# Designing a nanobody against a RelE/ParE family toxin

The target is a type II toxin-antitoxin system RelE/ParE family toxin from an unclassified Mesorhizobium.

Target sequence: MEHEVVFHPQAKVELEELYEHISERASPAIAWSFVAGIRDHCRSLSTFPARGTERTEIKPGLRIVGYRRTVSIAFAVENERVLILGIFYGGRNITPELFEERR

Starting nanobody, numbered sequentially: QVQLVESGGGLVQAGGSLRLSCAASGRTSTLEAMGWFRQAQGKEREFVATIFGKSGSTYYTNSVKGRFTISRDDATNTVYLQMNSLKPEDTAIYYCAARDIFTVRTGLEPDSFDYWGQGTQVTVSS

A model of the two together, with the target as the first chain:
């Protein structure tokens, strides 16, 4: 059984900003590889989405998986889809306020 | 944001050749694939060919293999479709399409591409 993986608009913006950040500090090639890896990791949630840590205290239904110990991917498993709610870099605290307008 | 502009369509006799061009502008450094789709009258838009930016890998629908060649000029962010041995069945509106590394959908369906040109008509007379 497969779930369609989709980005919430704010998660897509976060990924785009991460690309620009790494591109400026390292190189476009490094940024491309890193960001494509995050996107591919998100794609993998289509088959076994009940992964990561449930963080219901932050938001009901929220799950978080890591990528390369530097990125946290916040997502929710819905009926036939996985909604990527946020992509957070650099050990950023993931708080309820981040998701107040993300549904 | 990426803008795609096609050119090179037209009327051609069966057995002839035509070369389509698609110039990309805007945020082109993040594109992972560019390609061509076509839509014949009364039919759904179908995949024709794609080229992936980093690997250079190309993919073609079976009906065009050996006749069509997709290529890319990295310096100008332009993708070409060389169409040889054209058949009346190739008559369609040809659309340039692109997707970036922020696209989570996979595959070569129209829904897996975020950016589209206006289309250019190719008509192959018998």

All structures and binding effects here are computed estimates that only experiments could confirm.

## Trial 1: L31T

Q: The template, meaning the best design so far, has Leu31 in CDR1 just grazing target Trp32. Does L31T favour or disfavour binding?

A: It strongly disfavours predicted binding, and no reliable pose emerges. So light a contact cannot explain this; leucine may instead support the loop's shape.

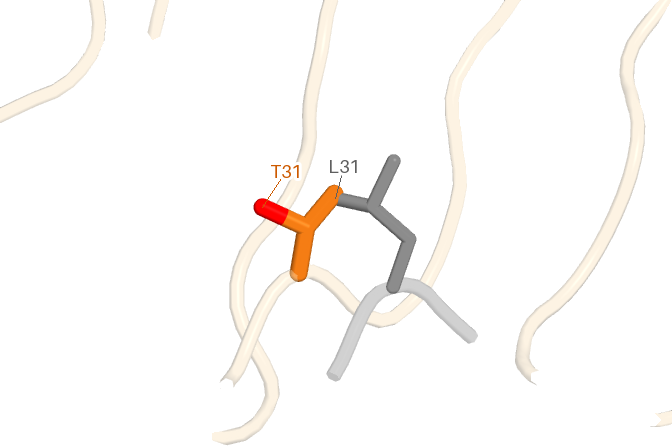
L31T, with no target residue near enough to draw; close-ups show old side chains in gray, new ones in orange and target residues in blue. In every panel, a dashed line is a polar contact in that particular model; the text follows the consensus of the predictions, so the two can differ.

## Trial 2: V104L

Q: Val104 in CDR3 rests against target Val5, Val6, Phe7 and Arg43, with a backbone hydrogen bond to Arg43. Briefly: V104L and binding?

A: Predicted binding improves, and V104L joins the template. Leucine keeps the strand contacts and hydrogen bond but packs against target Arg39 instead of Arg43, probably filling this hydrophobic site better. Binder Ser29 and Leu31 gain hydrogen bonds to target Tyr19 and Trp32 respectively, while binder Phe102 leaves target Lys12.

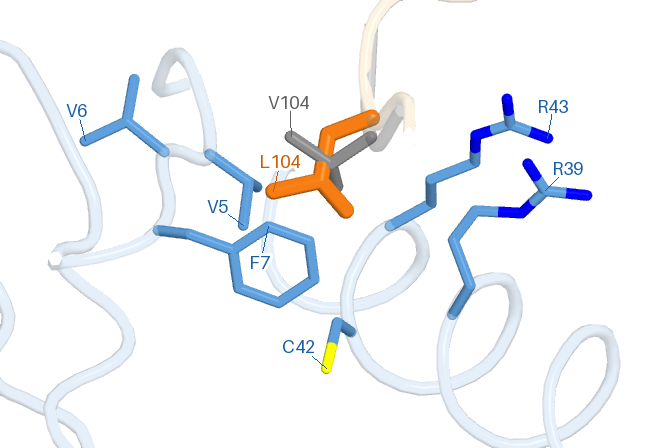
V104L beside target Val5, Val6, Phe7, Arg39 and Arg43.

## Trial 3: S29N

Q: Ser29 in CDR1 hydrogen-bonds to target Tyr19. What would you anticipate from S29N?

A: Essentially no change in predicted binding, so serine stays. Asparagine only brushes target Tyr19, Pro28 and Trp32, suggesting that the hydrogen bond is dispensable.

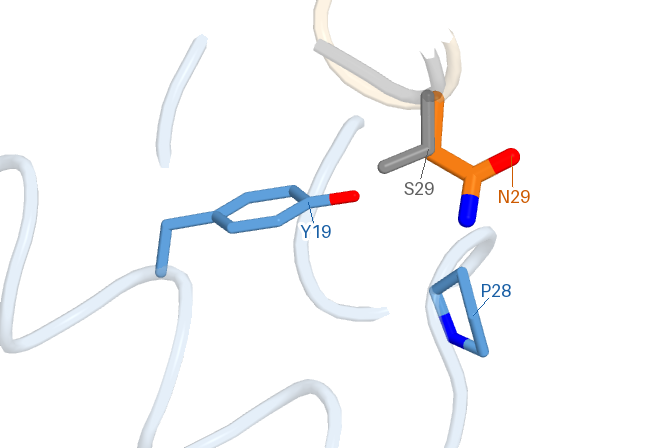
S29N beside target Tyr19 and Pro28.

## Trial 4: L31F

Q: Binder Leu31 now makes a backbone hydrogen bond to target Trp32. Would an L31F variant bind better or worse than the template?

A: Neither; it is predicted to be about the same, and leucine stays. The bond survives. Given threonine's result, this position may simply need a sizeable hydrophobic side chain.

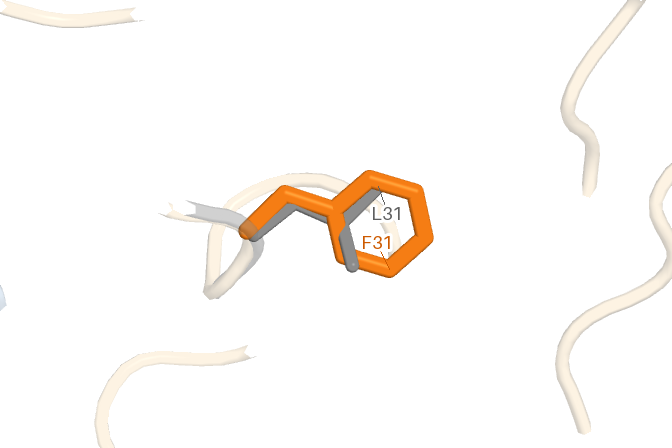
L31F, with no target residue near enough to draw.

## Trial 5: T30I

Q: Thr30 in CDR1 lies against target Tyr19. What is the binding outcome of T30I?

A: No meaningful shift is predicted, so threonine stays. Isoleucine makes the same contact, which apparently suits either β-branched side chain.

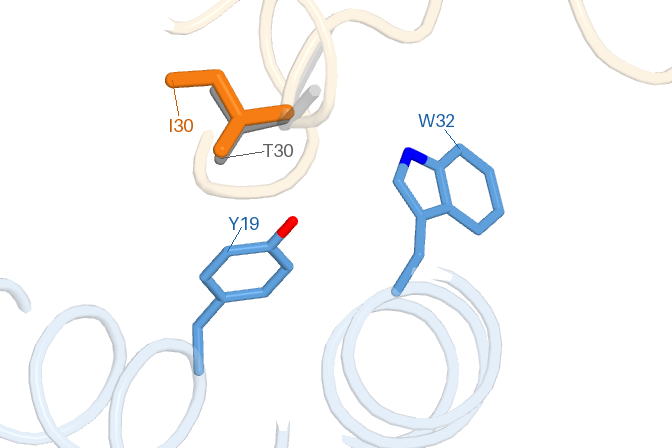
T30I beside target Tyr19 and Trp32.

## Trial 6: F102W

Q: Phe102 in CDR3 nestles against the target's helical residues Leu15, Glu16, Tyr19 and Val35. Does F102W strengthen binding?

A: No, predicted binding weakens, and phenylalanine stays. Tryptophan keeps those contacts and adds target Lys12, but binder Leu31 loses its hydrogen bond and binder Ile101 leaves target Tyr19. The larger ring may displace its neighbours.

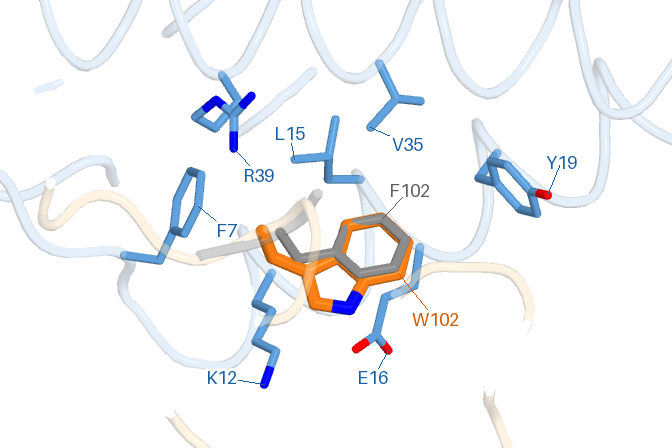
F102W among target Lys12, Leu15, Glu16, Tyr19 and Val35.

## Trial 7: L104Y

Q: Binder Leu104 contacts target Val5, Val6, Phe7 and Arg39, and its backbone bonds to Arg43. Does L104Y favour or disfavour binding?

A: It heavily disfavours predicted binding, leaving the pose uncertain. Leucine stays. A rigid ring tipped with a hydroxyl probably cannot fit this site.

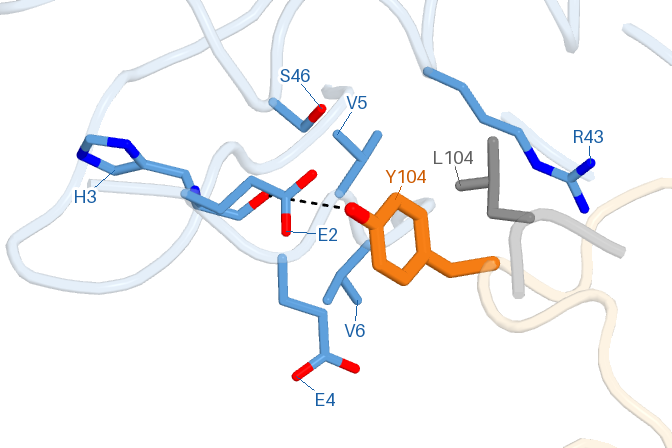
L104Y near target Glu4, Val5, Val6 and Arg43.

## Trial 8: L104F

Q: Binder Leu104 sits between the target's Val5–Phe7 strand and Arg39. Briefly: L104F and binding?

A: Predicted binding is badly impaired, so leucine stays. The ring leaves target Val5 and Val6 for Lys12 and Leu15, keeping Phe7, Arg39 and the backbone bond. Binder Leu31 loses its hydrogen bond, and binder Glu32 its salt bridge to target Arg43. Even without a hydroxyl, a ring seems ill-suited here.

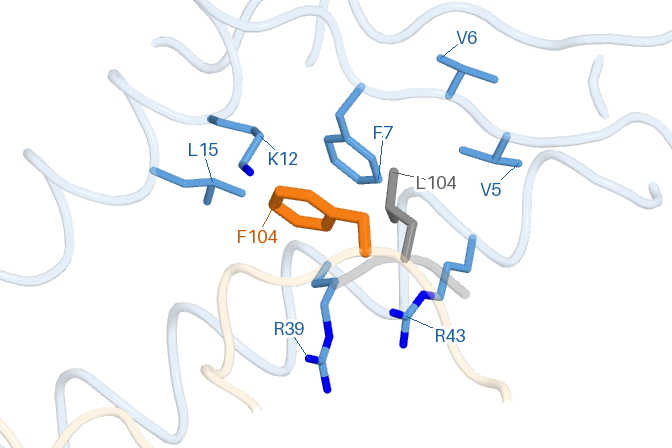
L104F among target Val5, Val6, Phe7, Lys12, Leu15 and Arg39.

## Trial 9: F102L

Q: Binder Phe102 spans target Leu15, Glu16, Tyr19 and Val35. What would you anticipate from F102L?

A: A steep predicted decline, so phenylalanine stays. Leucine touches target Lys12, Leu15 and Glu16 but misses Tyr19 and Val35. Binder Arg27 gains contact with target Glu16, yet the hydrogen bonds from binder Ser29 and Leu31 disappear, as does the bridge from binder Glu32 to target Arg43. Leucine probably lacks the ring's reach.

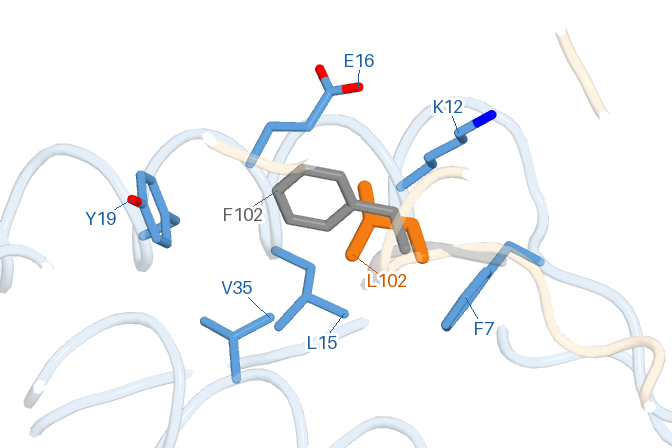
F102L among target Lys12, Leu15, Glu16, Tyr19 and Val35.

## Trial 10: T103Y

Q: Thr103 in CDR3 makes backbone hydrogen bonds to target Arg39 and Arg43. Would a T103Y variant bind better or worse?

A: Worse; predicted binding drops, and threonine stays. Both bonds persist, so the contacts offer no explanation.

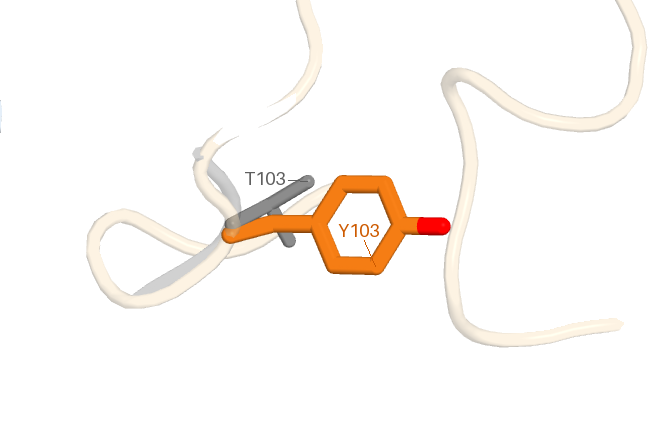
T103Y, with no target residue near enough to draw.

## Trial 11: L104D

Q: Binder Leu104 covers target Val5, Val6 and Phe7, beside Arg39 and Arg43. What is the binding outcome of L104D?

A: A large predicted reduction, with no dependable pose. Leucine stays. Despite the nearby arginines, burying a charge against hydrophobic residues is probably too costly.

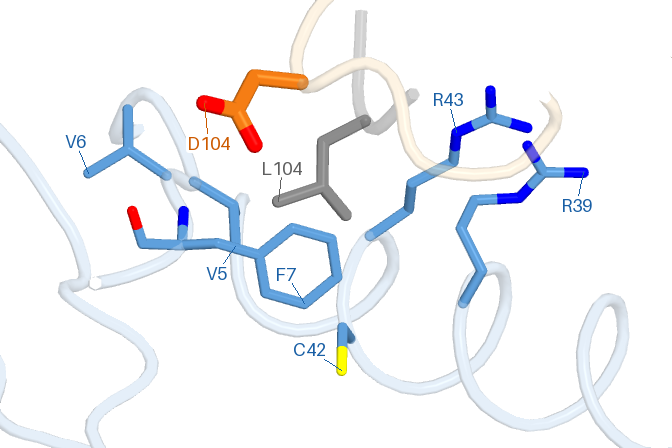
L104D laid onto the template's pose, beside target Val5, Val6, Phe7, Arg39 and Arg43.

## Trial 12: R105S

Q: Arg105 in CDR3 forms a salt bridge with target Glu4 and a backbone hydrogen bond to target Arg43. Does R105S strengthen binding?

A: No, predicted binding stays about the same, and arginine is retained. Serine keeps only the backbone bond. The salt bridge apparently adds little, as is common when water competes for the charges.

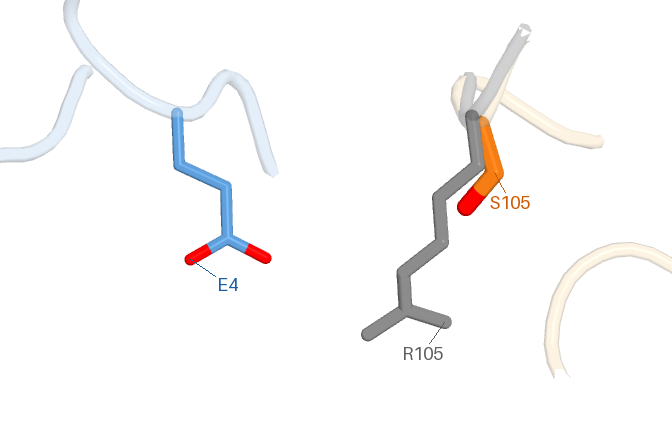
R105S beside target Glu4.

## Trial 13: D100T

Q: Asp100 in CDR3 makes only glancing contact with target Arg39. Does D100T favour or disfavour binding?

A: It disfavours predicted binding, so aspartate stays. Threonine's contact is equally marginal and explains little. The negative charge may have complemented the target's arginines or steadied the loop.

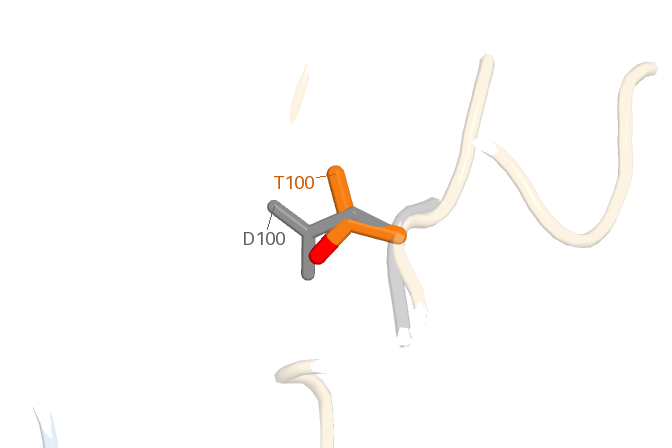
D100T, with no target residue near enough to draw.

## Trial 14: F102M

Q: The ring of binder Phe102 meets target Leu15, Glu16, Tyr19 and Val35. Briefly: F102M and binding?

A: Predicted binding is impaired, and phenylalanine stays. Methionine keeps all but target Tyr19, which also loses its contacts with binder Ser29 and Ile101. Binder Leu31's hydrogen bond goes too. A flexible chain seems a poor stand-in for the flat ring.

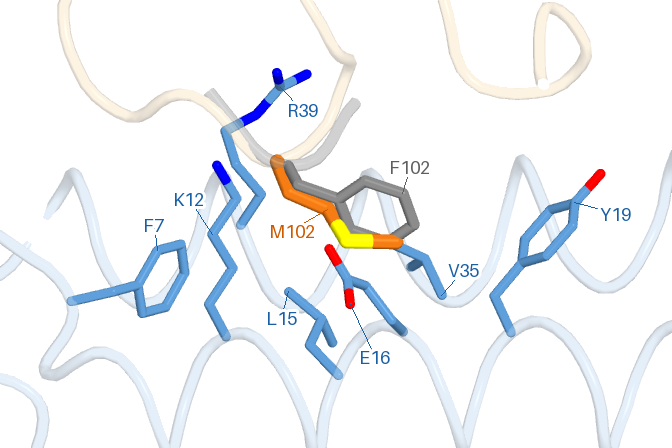
F102M among target Leu15, Glu16, Tyr19 and Val35.

## Trial 15: T106I

Q: Thr106 in CDR3 leans on target Arg43. What would you anticipate from T106I?

A: A predicted decline, so threonine stays. Isoleucine still touches that arginine, but binder Arg105 loses its backbone bond to it. The extra bulk may nudge the loop out of place.

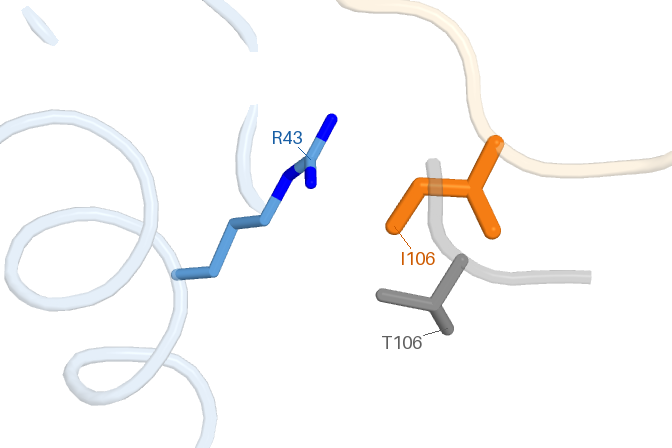
T106I beside target Arg43.

## Trial 16: I101V

Q: Ile101 in CDR3 contacts target Tyr19, Trp32 and Val35, with a backbone hydrogen bond to target Arg39. Would an I101V variant bind better or worse?

A: Better; predicted binding improves, and I101V joins the template. Valine trades target Tyr19 for Ala36 and keeps the rest. Binder Ser29 and Thr30 gain backbone hydrogen bonds to target Tyr19 and Trp32 respectively, suggesting that the smaller side chain lets CDR1 settle closer.

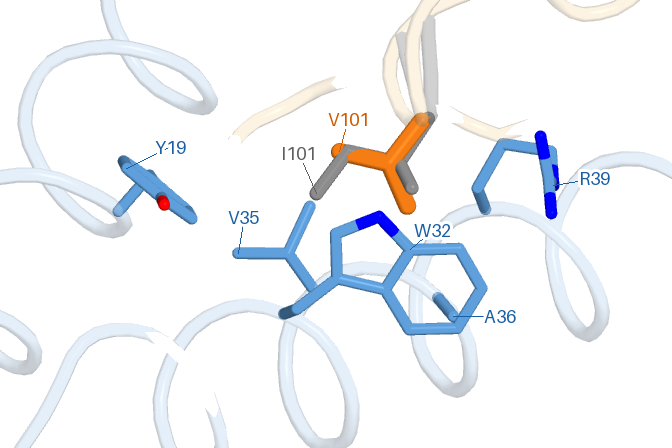
I101V among target Tyr19, Trp32, Val35, Ala36 and Arg39.

## The final design

The best design carries V104L+I101V. It is predicted to bind far better than the starting nanobody, with a confidently modelled interface.

Final sequence: QVQLVESGGGLVQAGGSLRLSCAASGRTSTLEAMGWFRQAQGKEREFVATIFGKSGSTYYTNSVKGRFTISRDDATNTVYLQMNSLKPEDTAIYYCAARDVFTLRTGLEPDSFDYWGQGTQVTVSS

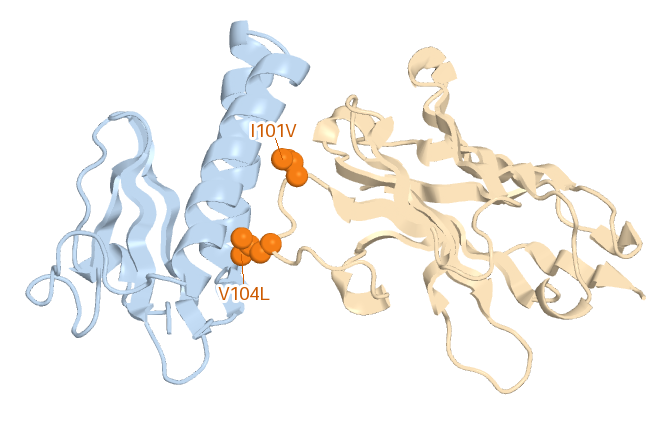
The final complex, with the target pale blue, the binder pale orange and the V104L+I101V side chains as orange spheres.

## What this target wants

The predictions favour a closely fitted hydrophobic CDR3. Binder position 101 prefers valine against target Trp32, Val35 and Ala36. Position 102 wants phenylalanine across target Leu15, Glu16, Tyr19 and Val35, with tryptophan, methionine and especially leucine faring worse. Position 104 prefers leucine against the target's Val5–Phe7 strand; avoid aromatic rings and aspartate there.

Around this core, the models favour keeping binder Asp100, Thr103 and Thr106, along with CDR3's backbone hydrogen bonds to target Arg39 and Arg43. In CDR1, which meets target Tyr19 and Trp32, position 31 accepts leucine or phenylalanine but not threonine. Binder positions 29, 30 and 105 each tolerate the one alternative tried, with no predicted gain.